Scientist: How does a binder grip a patch of exposed hydrophobic side chains while satisfying the charges and backbone groups around it? That is the problem at this site on a DUF3846 domain-containing protein from Rathayibacter.

The target sequence: MDAIRITSDEFETVSIADPGEDAHVTELQAAIGCHWFDVIRCEHGIDLWVDDEGMINGSPVNRPATFLANLLGYPSPVYGSAVVLGGNADTGDTAPLTPEQEARVRDLLGIPAATETDAR

The starting 91-residue minibinder: RKATLWYRPTDGPISRSAFAIPEPGRILLVVPTPNGTFFAMIEIEDYEEEEDLEFLRKILKKWIELPDNPTEEEIEKFIKELEELVEEYEQ

Co-folded model of the target and the binder:
């Protein structure tokens, strides 16, 4: 599934194994850089997956992710790397980012829309 | 358009920088320094998210450029940059 990984220095699209696959937890852990992750559920079905212990283990504040979270109704700091995924409000399941969700994240952060040529 | 920047040093330790928008049009910045905590607030009159998003992005860019443990000189530069952003906004 397509996700966005946000760090203090980087904004990148990444692929995470689907929640039903064995590799989902391991790939999410690796993308965040943590053992225990947690979710921050923001507006518009946009979820930020983060280090559950990031506030207490000395992880730096993720300034772009904190800004994003504030604009999406979560007025608290985000620590360490964040993986942005969609949430299915009807089932509570993790979902890929929709084109609309990805566009909203990019617009709030001032990052240009991805184009097919950027992948080449 | 009108915006007001307020800032002050405070006593007491914080471990990490923070950015918050607790209410529409109020931006808070909290920065740890070697000598305590630096606090800044920007208030935007008649705030409109669509119209003011570019101003917010400029504030974010300056916050990102500020080191995690800034020197007094780096804080002074940051304050000046925020003042310049408010002046531009009011033009």
């Amino acid at each position: 599934m397509d996700a966005i990984r946000i760090t203090s220095d980087e904004f990148e699209t990444v692929s995470i194994a689907d929640p039903g696959e064995d590799a989902h937890v391991t790939e999410l852990q690796a993308a965040i850089g943590c053992h225990w992750f947690d979710v921050i559920r923001c507006e518009h079905g946009i979820d930020l997956w983060v280090d559950d212990e990031g506030m207490i283990n000395g992880s730096p504040v993720n300034r772009p992710a904190t800004f994003l979270a504030n604009l999406l109704g979560y007025p608290s700091p985000v620590y360490g790397s964040a993986v942005v995924l969609g949430g299915n409000a009807d089932t509570g399941d993790t979902a890929p980012l929709t084109p609309e969700q990805e566009a909203r994240v990019r617009d709030l952060l001032g990052i240009p829309a991805a184009t097919e040529t950027d992948a080449r | 358009r009108k915006a007001t920047l307020w800032y002050r040093p405070t006593d007491g330790p914080i471990s990490r920088s923070a950015f918050a928008i607790p209410e529409p049009g109020r931006i808070l910045l909290v920065v740890p320094t070697p000598n305590g905590t630096f606090f800044a607030m920007i208030e935007i009159e008649d705030y409109e998210e669509e119209e003011d998003l570019e101003f917010l992005r400029k504030i974010l860019k300056k916050w990102i450029e500020l080191p995690d443990n800034p020197t007094e000189e780096e804080i002074e530069k940051f304050i000046k940059e925020l003042e310049e952003l408010v002046e531009e906004y009011e033009q």

Colleague: The structures and binding changes here all come from computer prediction, with nothing measured at the bench. Initially, the binder's first helix lies against target P64, F67 and L108, while a loop carrying R16, F19 and I21 reaches target V61, N70 and L71. Binder R57 and D68 form salt bridges with target D107 and R63, respectively.

Scientist: Binder R16 hydrogen-bonds to the backbone of target M55 and S59, F19 rests on target F67 and N70, W63 covers target V61, R63 and T66, and D68 pairs with target R63. Does R16T/F19V/W63F/D68E strengthen binding?

Colleague: No, predicted binding gets far weaker, and the binder cannot be placed reliably. Shrinking three contacting side chains probably removes too much, though no single mutation can be blamed.

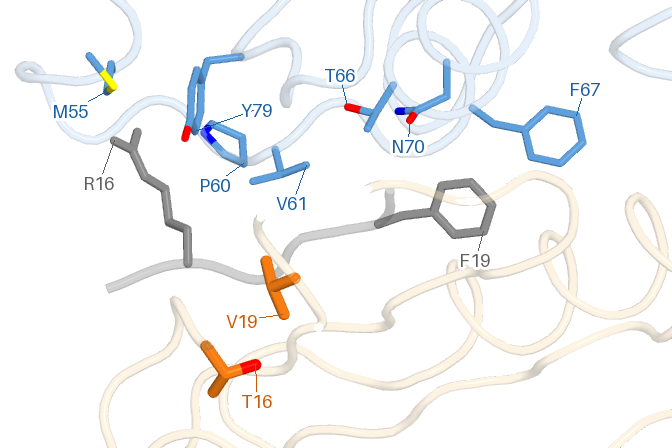
R16T/F19V overlaid on the earlier pose near target M55, V61 and F67, with old side chains gray, new ones orange and target residues blue. These views use one predicted model apiece and draw its polar contacts as dashes; the description keeps to bonds found in a majority of the models.

Scientist: Back on the starting design, L56 touches target F67, and R57 bonds to both backbone and side chain of target D107. Can you help me understand how L56F/R57E affects recognition?

Colleague: Predicted recognition suffers badly, with no trustworthy pose. Glutamate likely turns attraction to target D107 into repulsion.

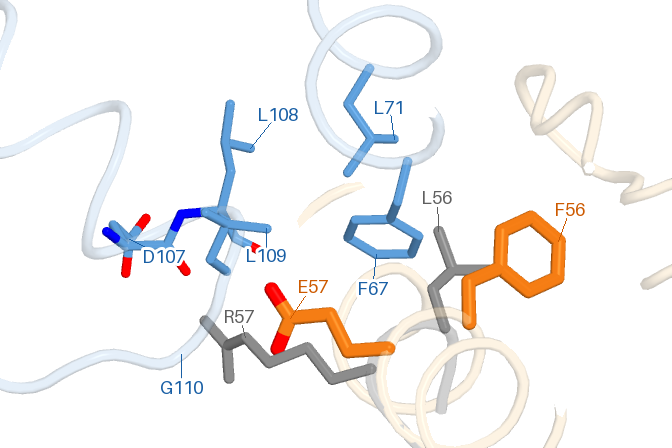
L56F/R57E overlaid on the earlier pose near target F67 and D107.

Scientist: Besides its hydrogen bonds, R16 leans on target V61 and Y79, while R26 in the second strand has no steady contact. How would binding shift with R16S/R26F?

Colleague: It is predicted to strengthen, making this the best design so far. The binder repositions: S16 hydrogen-bonds to the backbone of target P75, and F26 grazes target N70. F19 leaves target F67, and both F19 and I21 lose their backbone bonds to target N70. Instead, L28 supplies that bond and I27 meets target F67 and L71. This handover from loop to strand may explain the gain, but neither mutation alone can be credited.

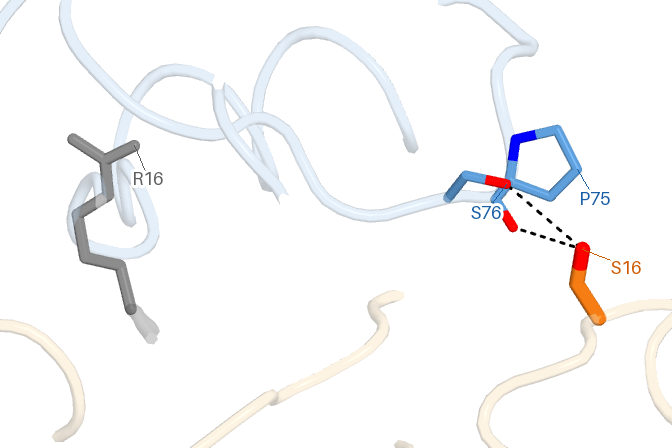
R16S near target P75 and S76, with the old binder overlaid on the new pose.

Scientist: Now S16 bonds to target P75, I27 covers target F67 and L71, V30 meets target V61 and P77, and D68 keeps its salt bridge. Does S16F/I27F/V30K/D68E strengthen binding?

Colleague: No, modelled binding gets much weaker, and the placement is uncertain. Lysine may fit poorly against nonpolar valine and proline, and F16 lacks serine's hydroxyl.

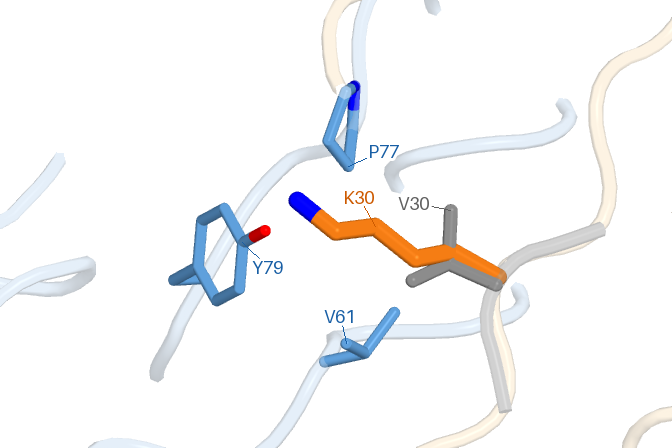
V30K overlaid on the earlier pose near target V61, P77 and Y79.

Scientist: In the loops, A18 has no steady partner and Y47 brushes target L71. On the helix, L53 contacts target L108, and I64 just reaches target R63 and P64. What does A18V/Y47F/L53K/I64L do to recognition?

Colleague: Predicted recognition improves, and all four mutations join the best design so far. F47 settles against target L71 and L108, K53 forms a salt bridge with target D107, and L64 sits more fully on target R63 and P64. V18 still lacks a partner. Elsewhere, L56 gains target L71 and R57 gains target L109, although E49 loses a salt bridge to target R104 and W63 leaves target V61. Closer nonpolar packing and the new charge pair plausibly outweigh those losses.

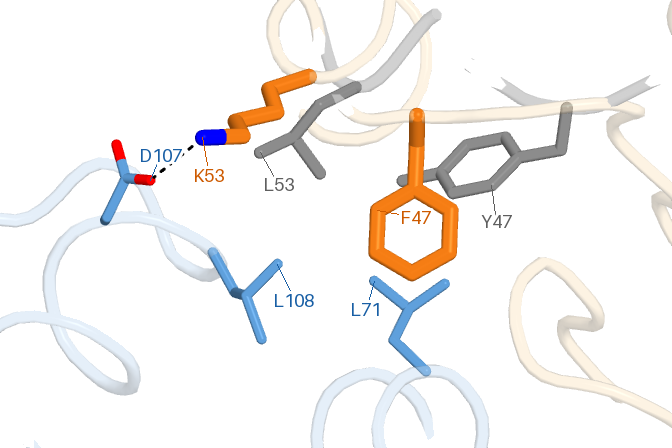
Y47F/L53K beside target L71, D107 and L108.

Scientist: Loop residue P22 skims target P75. L28 lies on target S76 and P77, its backbone bonded to target N70. How would binding shift with P22S/L28F?

Colleague: It is expected to weaken sharply, with no dependable pose. Serine may loosen the loop, or phenylalanine may crowd the strand.

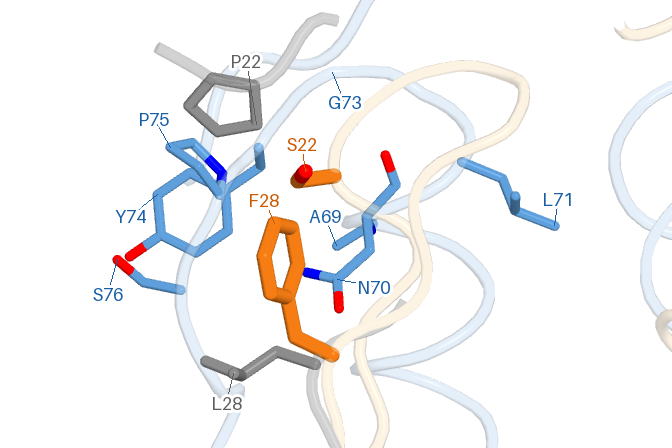
P22S/L28F overlaid on the earlier pose near target N70, P75 and S76.

Scientist: Near P22, G25 makes no steady contact and F26 grazes target N70 and L71. K53 pairs with target D107. Does P22Y/G25Y/F26V/K53R strengthen binding?

Colleague: No, computed binding gets far weaker, and no clear arrangement emerges. The contacts explain little, though replacing proline and glycine could reshape the loop.

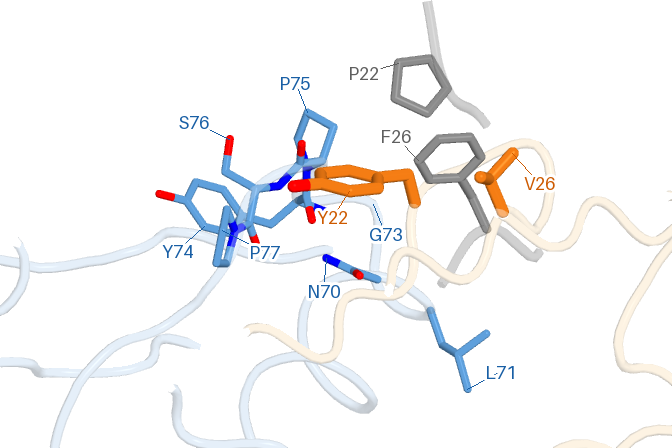
P22Y/F26V overlaid on the earlier pose near target N70, L71 and P75.

Scientist: I27 and L56 share target F67 and L71, R57 holds target D107, and L66's backbone bonds to target R63. I wonder how I27K/L56Q/R57D/L66Y affects recognition.

Colleague: It suffers greatly in the prediction, leaving the pose unresolved. Polar side chains probably cover the hydrophobic patch poorly, and aspartate could repel target D107.

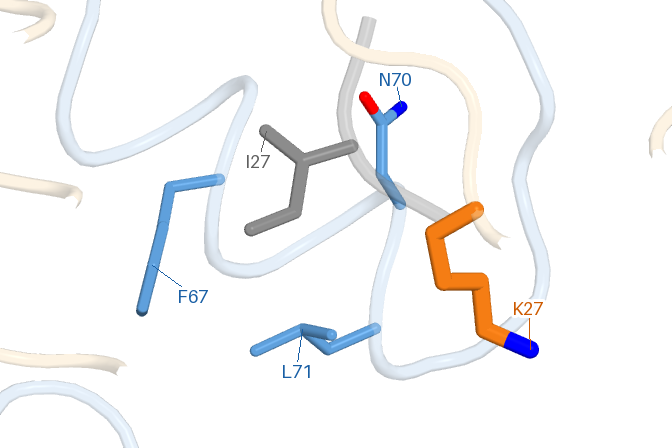
I27K overlaid on the earlier pose near target F67, N70 and L71.

Scientist: F26 and L28 both reach target N70, P34 has no steady partner, and D68 pairs with target R63. How would binding shift with F26R/L28E/P34K/D68E?

Colleague: Predicted binding drops steeply, without a credible pose. Glutamate may be ill suited to leucine's place against target P77. D68E recurs in weaker candidates, but never alone, so its own effect is unknown.

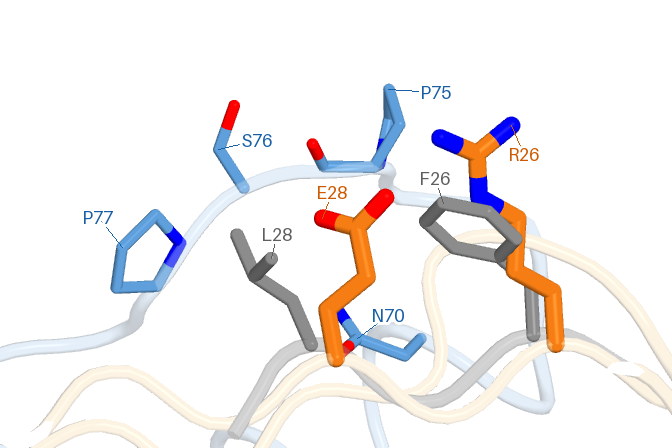
F26R/L28E overlaid on the earlier pose near target N70, S76 and P77.

Scientist: F47 covers target L71 and L108, and L60 meets target F67. F26 touches only lightly, as does P67 at target R63. Does F26Y/F47H/L60A/P67A strengthen binding?

Colleague: No, it is predicted to be much weaker, and the binder's position is doubtful. Short alanine and more polar histidine likely erode the hydrophobic packing.

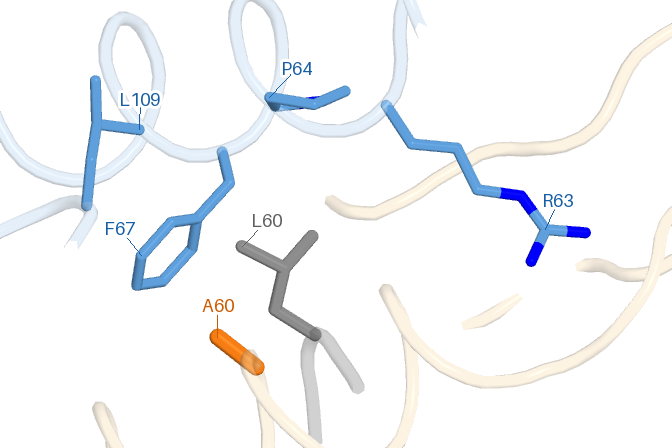
L60A beside target P64, F67 and L109.

Scientist: F47 has those same leucine contacts, W63 lies against target R63 and T66, and helical F55 and I75 lack steady contacts. What does F47Y/F55D/W63L/I75L mean for recognition?

Colleague: Modelled recognition suffers severely, with no settled pose. Leucine may not replace tryptophan's broad ring, and F55D could disturb the binder's own fold.

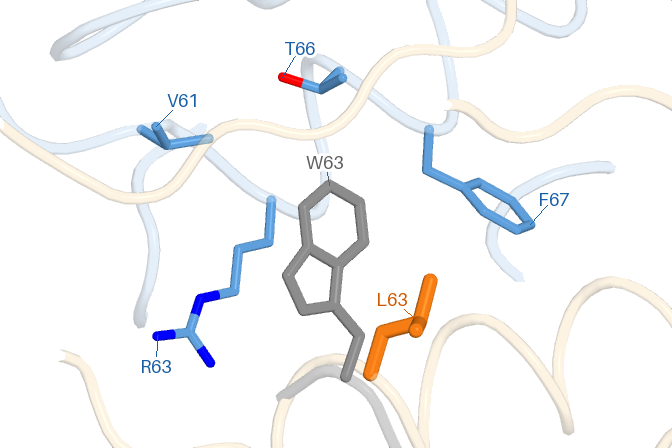
W63L overlaid on the earlier pose near target R63 and T66.

Scientist: I14 has no steady contact, P32 brushes target V61, and W63 and L64 both press on target R63. How would binding shift with I14A/P32D/W63I/L64K?

Colleague: It is expected to weaken greatly, and the new contacts are uncertain. Losing the ring and putting lysine beside positive target R63 could both contribute.

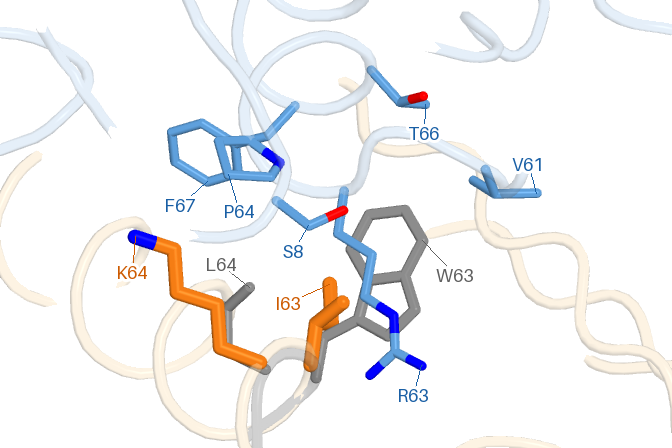
W63I/L64K overlaid on the earlier pose near target R63, P64 and T66.

Scientist: P22 lightly touches target P75, and L28 rests on target S76 and P77. Does P22G/L28R strengthen binding?

Colleague: No, predicted binding gets far weaker. The binder moves, with G22 grazing target E43 and G73. R28 keeps the backbone bond to target N70, adds another hydrogen bond there and touches target P75. However, V30 loses target V61, and F47 loses target L71 and L108. The added bond apparently cannot repay the lost hydrophobic contact.

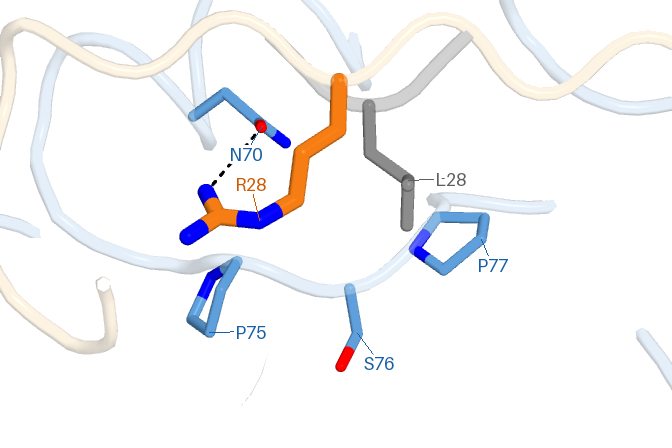
L28R beside target N70, P75, S76 and P77.

Scientist: L60 sits on target F67, and L66 bonds through its backbone to target R63. Can you explain the effect of L60E/L66P on recognition?

Colleague: Predicted recognition suffers heavily, with no reliable placement. A carboxylate is probably a poor partner for that ring, and proline, which restricts the backbone and lacks an amide hydrogen, may disrupt the bond.

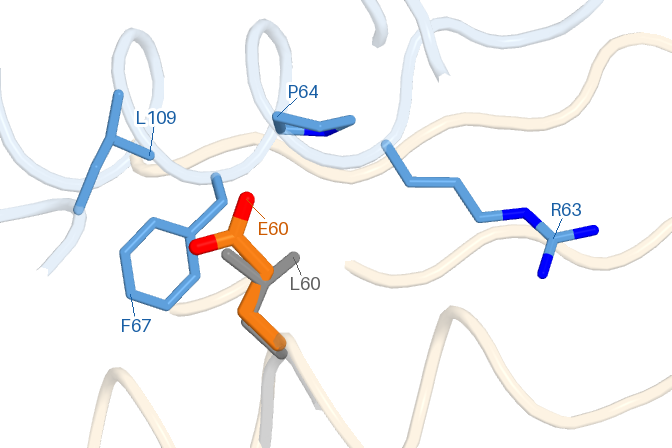
L60E overlaid on the earlier pose near target P64 and F67.

Scientist: With P22 skimming target P75 and L60 against target F67, how would binding shift with P22M/L60Y?

Colleague: Computed binding falls sharply, and the pose is unclear. Tyrosine may be too bulky here, though losing the loop's proline could matter too.

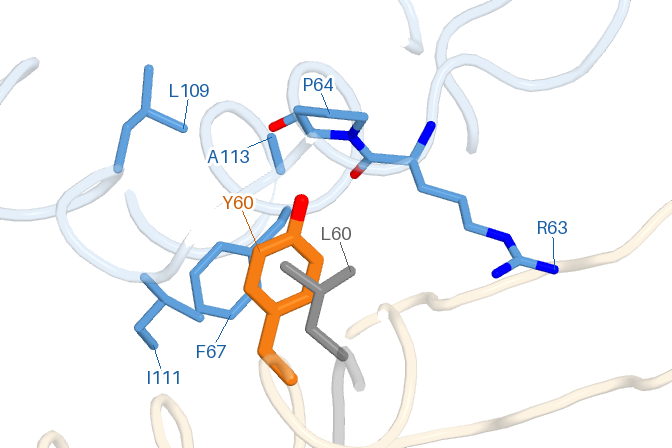
L60Y beside target P64, F67 and L109.

Scientist: Loop residue P24 grazes target E43 and L71. R57 bonds to target D107 and lies along target L109 and G110. Does P24D/R57K strengthen binding?

Colleague: No, predicted binding gets much weaker, with no convincing pose. Lysine keeps the charge but may miss arginine's hydrogen-bond geometry. Alternatively, D24 may repel target E43.

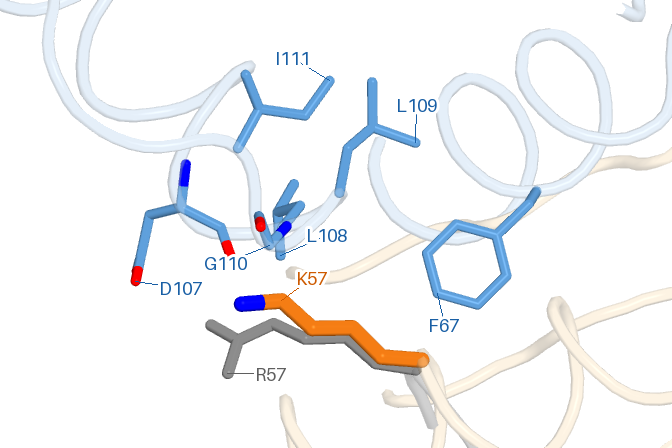
R57K overlaid on the earlier pose near target D107, L109 and G110.

Scientist: Along the helix, K53 pairs with target D107, L60 meets target F67, and W63 and L64 contact target R63. What does K53Y/L60W/W63Q/L64Y do to recognition?

Colleague: It is predicted to suffer badly, leaving no dependable arrangement. Larger rings may crowd the helix face just as K53's salt bridge and W63's ring disappear.

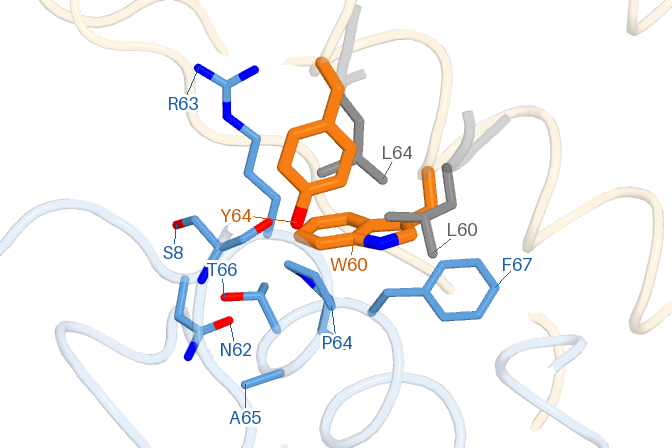
L60W/L64Y overlaid on the earlier pose near target R63, P64 and F67.

Scientist: Which design comes out best overall?

Colleague: The one carrying R16S/A18V/R26F/Y47F/L53K/I64L. Its predicted binding is far better than the starting design's, and its interface is modelled with confidence.

Its sequence: RKATLWYRPTDGPISSSVFAIPEPGFILLVVPTPNGTFFAMIEIEDFEEEEDKEFLRKILKKWLELPDNPTEEEIEKFIKELEELVEEYEQ

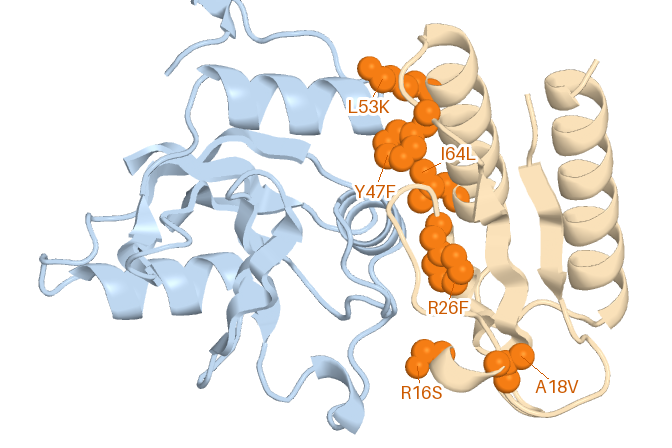
The final complex, with the target pale blue, the binder pale orange and side chains that differ from the start as orange spheres.

Scientist: So what does this target want from a binder?

Colleague: The predictions favor nonpolar cover for target F67, L71 and L108, supplied by aliphatic I27, L56 and L60 and aromatic F47. On the binder's strand, L28 offers its backbone to target N70, and compact V30 meets target V61 and P77.

Around that patch, they favor complementary charges: positive K53 and R57 for target D107, and negative D68 for target R63. That target arginine also receives backbone hydrogen bonds from W63 and L66, and packing from W63's broad ring and L64.

Because the mutations come in groups, individual preferences remain inferences. Still, the predictions argue against charging the binder's hydrophobic positions, making its residue 57 acidic, shrinking W63, resizing L60, or gaining a hydrogen bond at the cost of nonpolar packing.